# Antibody Fv variants against a DUF4864 domain-containing protein

The target was a DUF4864 domain-containing protein from Alphaproteobacteria, and the sequence used may represent a single domain of it. The site comprised a helical region and a set of strands, with adjoining loops, and mixed hydrophobic side chains with charged ones.

Target sequence: MRSIILSLTLMLGLAAPLRADEDAQAVITAQIEAFLAQDVTRAYDYASPFIQQKFGSPEQFGAMVREGYPMVWRPSDVTFLEMREIAGRLWQGVRVVDTAGAGWIVDYEMIETPEGWRINGVTVRPAPDASV

Starting antibody Fv, heavy and light variable domains: VH: EVQLVQSGAEVKKPGSSVKVSCKASGYTFKRYIISWVRQAPGQGLEWMGEIIVLSGRTYYAQKFQGRVTITADESTSTAYMELSSLRSEDTAVYYCARSNYFGFEHLEYWGQGTLVTVSS VL: NFMLTQPHSVSESPGKTVTISCTRSSGSITRNYVQWYQQRPGSAPTTVIYRDTERPSGVPDRFSGSIDSSSNSASLTISGLKTEDEADYYCQSLDASAYELVFGGGTKLTVL

Modelled complex:
């Protein structure tokens, strides 16, 4: 079965602040691509050390996402929204559509590590339904 | 509606163990985390540990490491907390509480509490 | 390891505004989200604020949360005080290095 992955346009941009946004967005894109390929080991590598320690293995991490966050497990129509700093934390909003056609906003908490940006968690809320 | 219903009050002797149950309803049990928090009479809240129900993985506060065991039974949607080598200072109300996998620091739903009294 | 320090008690008249502080002893208060719980006598705690400023559904908007980086503290503010607000209030945050949830000592709110 062919998965349709929307390519995100990475704006090679201006000063260092815009580069930080693009690098975090690239990590989110890479994890989404890994989930769509059912490559939970690769998806796990983009999770923060804290998340990795919490779940203990790529298989347990993958099972948690599949069971608890289906819109993260197999998203479509991926659109980056505003990146926000909230109480010293960096959050990237992402609009997705799940396999049932429902729209969601996924807010990714991003942290910077010596190995690059990593995903430290998500929160999920329904998006306004643009499809109907 | 989400409900966490705990087992009834217990009276225990020093040196024994207690096992408190927490039966969940109104949601998919394996998709959440169960924490245990205690409150001694007239005192504040103290986090004891948690279980990630899906995997059975547990984390314990250092103060209770070695004396607390948290388990879950998916088939009955029930979590358990067992505290061993009881002392009089373990007299407290013990709560279970549910949190999400991400944002787990927010204990969103709480059981009614179970009073455990440790006396000779 | 850090502690969260709250005043032992506060009191105020119905209709007035009270603020309960929660000061973090080490590391920045902004590093980890602060939750606030209300506990009435004989009852389990319930959330009034989570993630520093968010109210769960059903919590009146007269409850608000805030963060003050300069004093390294969080605050719960209750305006338009009602007698039913009389309760114990606990702040709580994550100690990520120890992987433990930390509660403040609690504040007894009396509505006179």
């Amino acid at each position: 079965m062919r998965s349709i992955i929307l390519s995100l346009t990475l704006m090679l941009g201006l000063a260092a602040p815009l580069r930080a946004d693009e690098d975090a967005q690239a990590v989110i894109t890479a994890q989404i691509e890994a989930f769509l390929a059912q490559d939970v080991t690769r998806a796990y590598d983009y999770a923060s050390p804290f998340i990795q320690q919490k779940f203990g293995s790529p298989e347990q991490f993958g099972a948690m996402v599949r069971e608890g966050y289906p819109m993260v497990w197999r998203p479509s129509d991926v659109t980056f929204l505003e990146m926000r700093e909230i109480a010293g934390r960096l959050w990237q909003g992402v609009r997705v559509v799940d396999t049932a056609g429902a729209g969601w906003i996924v807010d990714y908490e991003m942290i910077e590590t010596p190995e690059g940006w990593r995903i430290n968690g998500v929160t999920v809320r329904p998006a306004p339904d643009a499809s109907v | 509606e989400v409900q966490l219903v705990q087992s009834g009050a217990e009276v225990k002797k020093p040196g024994s163990s207690v096992k408190v149950s927490c039966k969940a309803s109104g949601y998919t049990f394996k998709r959440y985390i169960i924490s245990w928090v205690r409150q001694a009479p007239g005192q504040g809240l103290e986090w004891m540990g948690e279980i990630i129900v899906l995997s059975g993985r547990t984390y314990y506060a250092q103060k209770f490491q070695g004396r607390v065991t948290i388990t879950a039974d998916e088939s009955t949607s029930t979590a358990y907390m067992e505290l061993s080598s009881l002392r009089s200072e373990d007299t407290a109300v013990y709560y279970c509480a549910r949190s999400n996998y991400f944002g787990f620091e927010h204990l969103e739903y709480w059981g009614q509490g179970t009073l455990v009294t440790v006396s000779s | 390891n850090f502690m969260l320090t709250q005043p032992h008690s506060v009191s105020e008249s119905p209709g007035k505004t009270v603020t309960i502080s929660c000061t973090r002893s080490s590391g920045s208060i902004t590093r980890n989200y602060v939750q606030w719980y209300q506990q009435r006598p004989g009852s389990a705690p319930t959330t009034v604020i989570y993630r520093d400023t968010e109210r769960p559904s059903g919590v009146p908007d007269r409850f608000s949360g805030s963060i003050d980086s300069s004093s390294n503290s969080a605050s719960l503010t209750i305006s338009g005080l009602k007698t039913e607000d009389e309760a114990d209030y606990y702040c709580q945050s994550l100690d990520a290095s120890a992987y433990e949830l930390v509660f403040g000592g609690g504040t007894k709110l009396t509505v006179l």

Residues are numbered sequentially along each chain shown, not by an antibody scheme. All structures and binding outcomes here were predicted, with no affinity measurements behind them.

Each mutant was made from the running best and compared with it. The first running best was the starting design, which could not be placed reliably on the target.

## Heavy L54M

Replacing heavy L54 in CDR-H2 with methionine was predicted to diminish binding. The mutation kept the side chain hydrophobic but traded a branched shape for a longer, more flexible one. Neither design had a dependable binding orientation, so contacts could not explain the result. The starting design remained the running best.

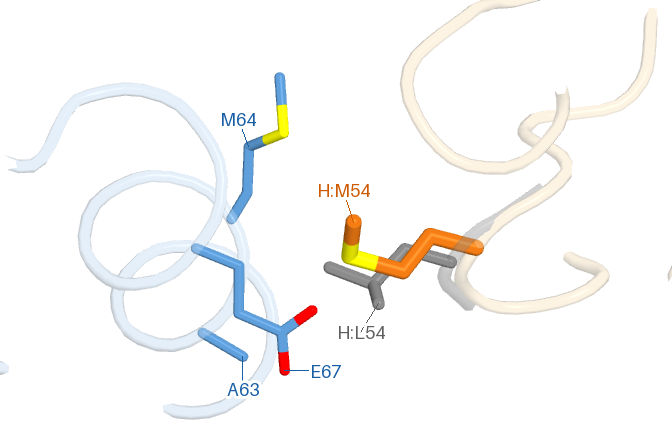
Heavy L54M is shown with target A63, M64 and E67, with the old side chain in gray, the new one in orange and the target residues in blue. The close-ups each come from a single predicted structure, whose polar contacts are dashed; the description keeps to bonds found in a majority of the models.

## Heavy R57D

With heavy R57D, also in CDR-H2, the modelled interaction got weaker. Aspartate reversed the charge and greatly shortened the side chain. Either change could have mattered, but the placement was too uncertain to identify a lost partner on the target. Heavy R57 was kept.

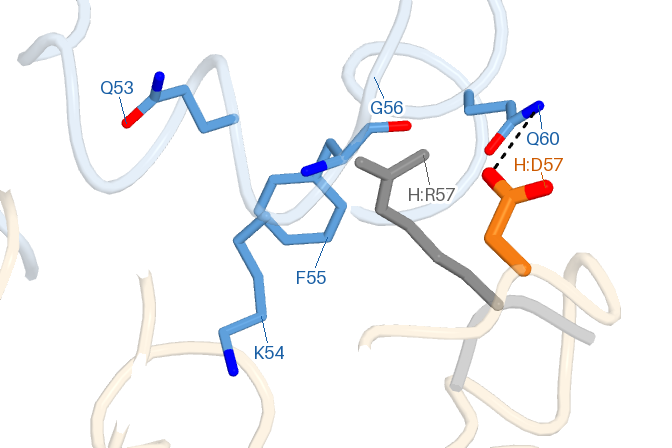
Heavy R57D is shown with target Q53, K54, F55, G56 and Q60.

## Heavy R31N

The CDR-H1 mutant heavy R31N was inferior by the score and was set aside. Asparagine could still form hydrogen bonds, but it lacked the positive charge and reach of arginine. With no trustworthy model of the complex, the decline could not be traced to a particular contact.

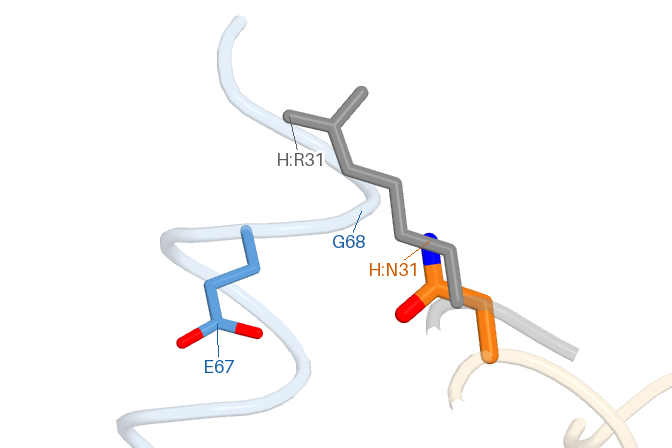
Heavy R31N appears alongside target E67 and G68.

## Heavy L54K

The predicted effect of heavy L54K was negative. Lysine put a charge on a flexible chain at a previously hydrophobic CDR-H2 position. Since uncharged methionine had also fallen short, leucine's compact, branched shape may have mattered, although no reliable contacts were available to check that inference. Leucine stayed.

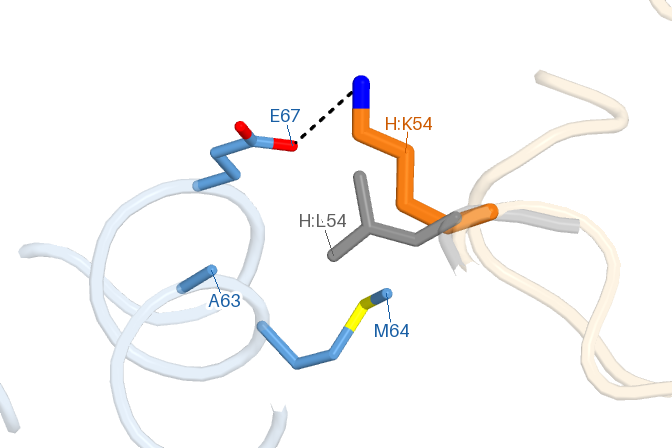
Heavy L54K is drawn with target A63, M64 and E67.

## Heavy R57Y

Heavy R57Y weakened the modelled interaction relative to the starting design and was dropped. Tyrosine preserved bulk and a hydrogen-bonding group in CDR-H2, but was neutral and more rigid. The binding geometry remained unresolved. Still, the result suggested that aspartate's negative charge had not been the only problem at this position.

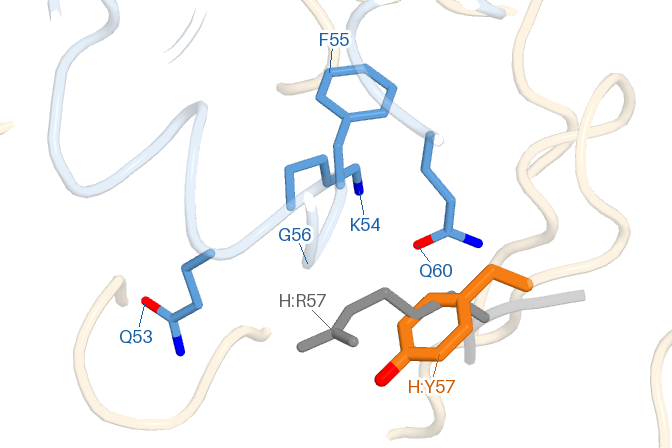
Heavy R57Y appears with target Q53, K54, F55, G56 and Q60.

## Heavy R31S

Serine in place of heavy R31 was predicted to diminish binding, leaving the running best unchanged. Like asparagine, it put a short, neutral, polar side chain in CDR-H1. Both results were consistent with a preference for arginine's length or charge, though neither mutant docked clearly enough to show why.

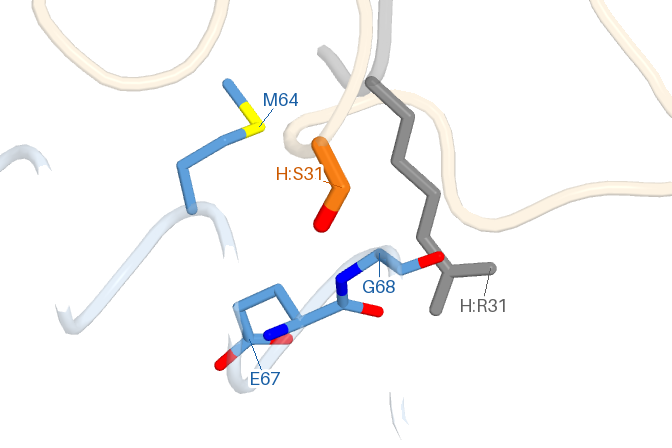
Heavy R31S is shown with target M64, E67 and G68.

## Heavy R57N

Heavy R57N had a negative predicted effect, and arginine was again retained. Acidic, aromatic and neutral amide replacements had now all fared worse at this CDR-H2 position. Each removed a long, positively charged hydrogen-bond donor, a plausible common cause that the uncertain models could not confirm.

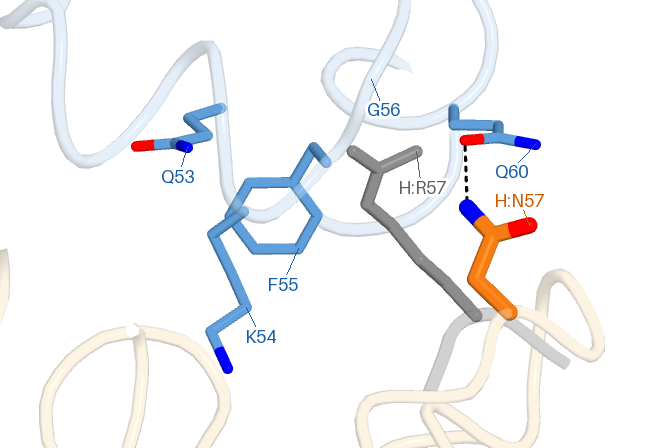
Heavy R57N is drawn alongside target Q53, K54, F55, G56 and Q60.

## Heavy Y101W

In CDR-H3, heavy Y101W was inferior to the running best by the score and was not kept. Tryptophan enlarged the aromatic surface and removed the tyrosine hydroxyl. The larger ring may have been harder to accommodate, but there were no dependable contacts to show this.

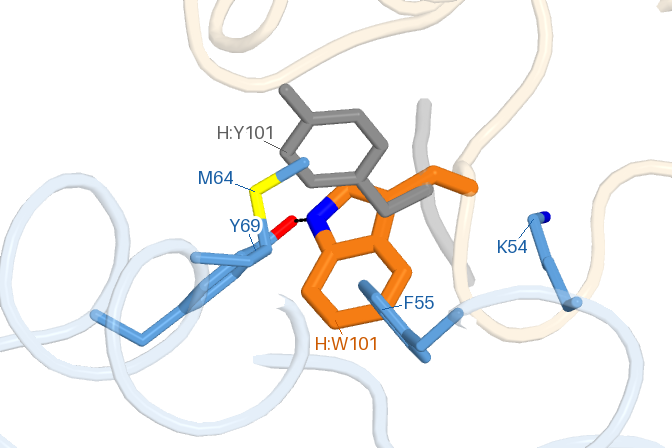
Heavy Y101W is shown with target K54, F55, M64 and Y69.

## Heavy Y59W

The modelled interaction got weaker when heavy Y59 in CDR-H2 became tryptophan. Aromatic character alone was apparently insufficient, and the smaller ring or its hydroxyl may have been useful. The complex was too poorly defined to separate those possibilities. Tyrosine was retained.

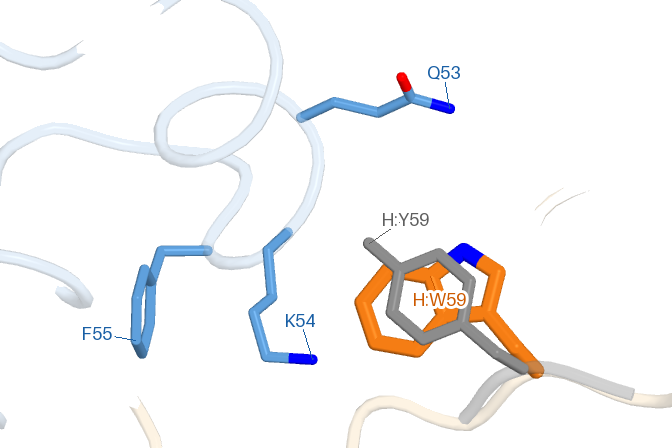
Heavy Y59W appears with target Q53, K54 and F55.

## Heavy I52R

Heavy I52R was predicted to diminish binding, so the starting design remained the running best. A compact hydrophobic side chain in CDR-H2 gave way to a long, charged one. Arginine is costly to bury without a partner, but with the antibody's placement unsettled, that explanation was only a possibility.

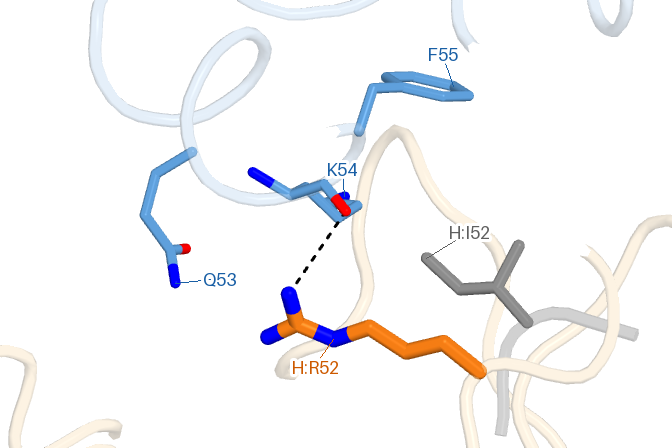
Heavy I52R is drawn with target Q53, K54 and F55.

## Light Y33A

Light Y33A, in CDR-L1, was predicted to boost binding greatly. With tyrosine there, the antibody had lacked a reliable orientation on the target. With alanine it had a defined interface, in which light A33 itself only grazed target R89.

So marginal a contact was unlikely to account for so large a gain. A more plausible inference was that the tyrosine ring had obstructed the approach to the target strand carrying R89, and that removing it let other residues engage. No clash could be established from the uncertain starting model. The mutant became the running best, and light Y33A was carried forward.

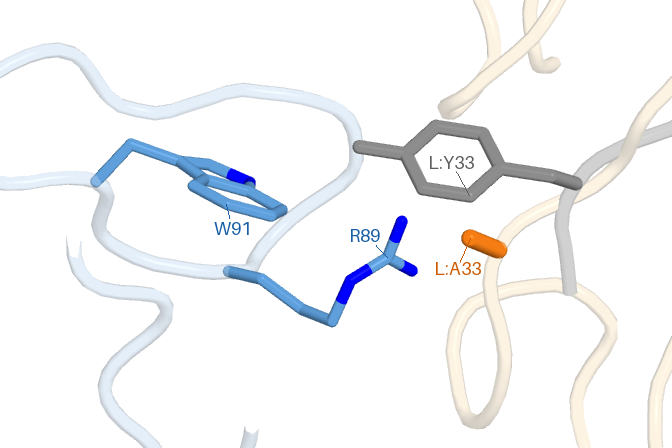
Light Y33A is shown with target R89 and W91.

## Heavy Y101R

On the light Y33A background, the predicted effect of heavy Y101R was negative. Heavy Y101 had rested against target F55, M64 and Y69 while its backbone formed a hydrogen bond to target K54. Arginine preserved the backbone bond but gave up that packing.

Elsewhere, heavy R57 gained a hydrogen bond to the backbone of target Q53, and heavy I52 lost contact with target M64. The likely reason for the decline was that a charged side chain suited this aromatic and methionine surface poorly. The mutation was discarded.

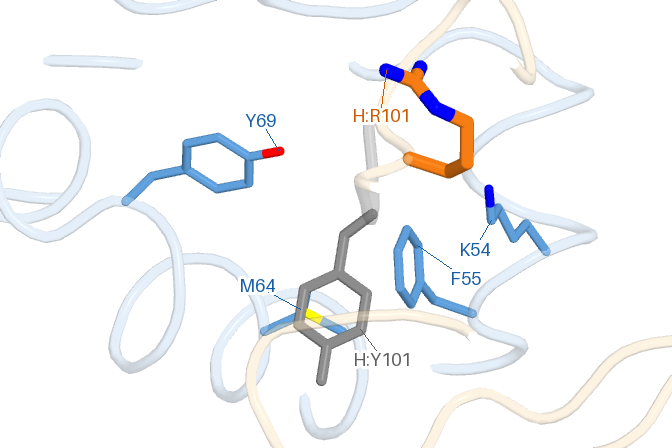
Heavy Y101R appears alongside target K54, F55, M64 and Y69.

## Light Y99V

Light Y99V, in CDR-L3, made the modelled interaction weaker. Tyrosine had lain against target F50 and K54, whereas the shorter valine touched target F50 and Q53.

The changes extended into the heavy chain. Heavy E50 gained a salt bridge with target K54, but the backbone of heavy Y101 lost its hydrogen bond to that lysine. The main-chain hydrogen bond between heavy F102 and target V122 also disappeared. Light Y99 may therefore have helped position target K54 and seat CDR-H3, a role the new salt bridge apparently could not replace. The running best still carried light Y33A alone.

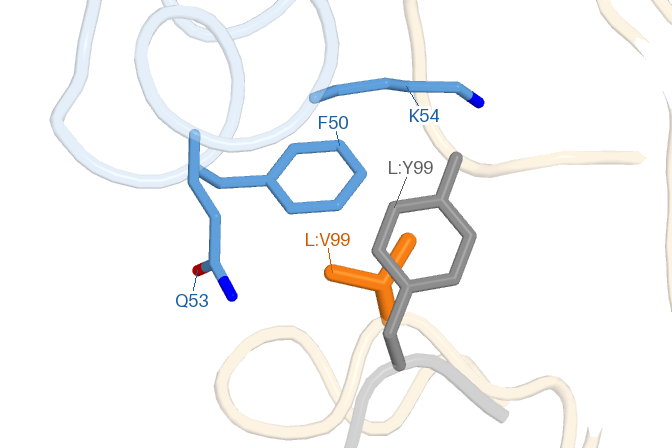
Light Y99V is drawn with target F50, Q53 and K54.

## Heavy Y101P

Heavy Y101P was superior by the score and became the running best. Proline kept both features of the tyrosine's engagement: the backbone hydrogen bond to target K54 and the packing against target F55, M64 and Y69. An aromatic ring was thus unnecessary for reaching this patch.

In the other heavy loops, K30 came against target E67, S55 met target Q60, and R57 formed a hydrogen bond to the backbone of target Q53. Heavy I52 lost its contact with target M64, and light E54 lost a salt bridge with target R84.

Proline's small nonpolar ring may have let the heavy loops settle more favorably while restricting the CDR-H3 backbone. That inference also fitted the poorer results for bulky tryptophan and charged arginine, although tryptophan was tested only with light Y33 still present.

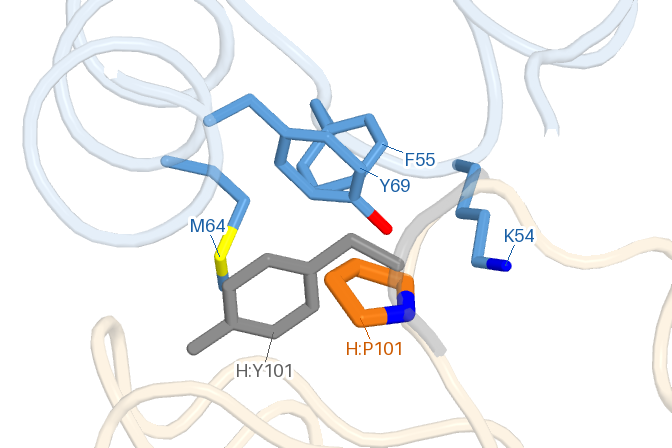
Heavy Y101P is shown with target K54, F55, M64 and Y69.

## Light Y33A + heavy Y101P

The overall best design was light Y33A + heavy Y101P. It was far superior to the start by the score, and its interface was predicted with confidence.

Final sequence: VH: EVQLVQSGAEVKKPGSSVKVSCKASGYTFKRYIISWVRQAPGQGLEWMGEIIVLSGRTYYAQKFQGRVTITADESTSTAYMELSSLRSEDTAVYYCARSNPFGFEHLEYWGQGTLVTVSS VL: NFMLTQPHSVSESPGKTVTISCTRSSGSITRNAVQWYQQRPGSAPTTVIYRDTERPSGVPDRFSGSIDSSSNSASLTISGLKTEDEADYYCQSLDASAYELVFGGGTKLTVL

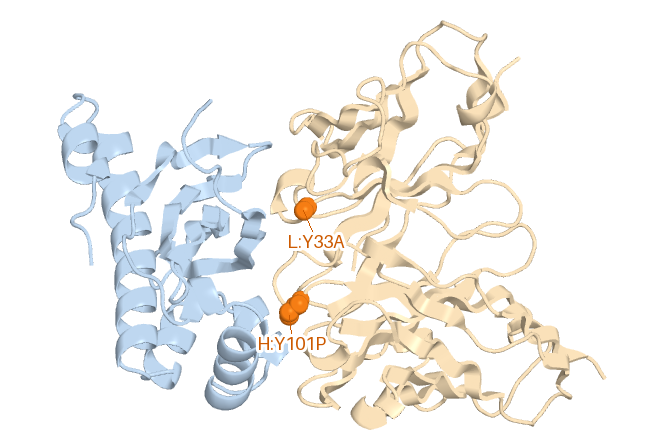
The whole final complex is shown with the target in pale blue, the binder in pale orange and the side chains of light Y33A + heavy Y101P as orange spheres.

## What the predictions favored

CDR-H3 supplied the hydrophobic center of the final model. Heavy F102 nestled among target I51, F55, F61, M64, V65, Y69 and V122, and shared a main-chain hydrogen bond with that last valine. Heavy F104 covered the strands at target W91, E109, G121, V122 and T123. Neither phenylalanine was mutated, so the case for aromatics there rested on contacts alone. At heavy position 101, the predictions favored compact, nonpolar proline.

Target K54 was a focus for both chains. It formed a salt bridge with heavy E105, accepted packing from heavy I52, heavy Y59 and light Y99, and bonded to the backbone of heavy P101. Heavy R57 and Y59 also made hydrogen bonds to the backbone of target Q53 and K54. In hindsight, this suggested why both donors were hard to replace, and why arginine at heavy position 52, beside a target lysine, fared poorly.

Farther along the helical region, heavy L54 lay against target A63, M64 and E67, while heavy K30 and R31 formed salt bridges with target E67. On the strand side, light R51 rested on target W91 and hydrogen-bonded to target T123, and light D52 paired with target R89, though neither light residue was varied.

Overall, the predictions favored a hydrophobic CDR-H3 with a small residue at light position 33, where alanine gave the largest gain. Around these, they favored branched hydrophobic side chains at heavy 52 and 54, arginine at heavy 31 and 57, and tyrosine at heavy 59 and light 99. They argued against a bulky ring at light 33, positive charge at heavy 52, 54 or 101, tryptophan at heavy 59 or 101, and shortening the side chains at heavy 31, heavy 57 or light 99.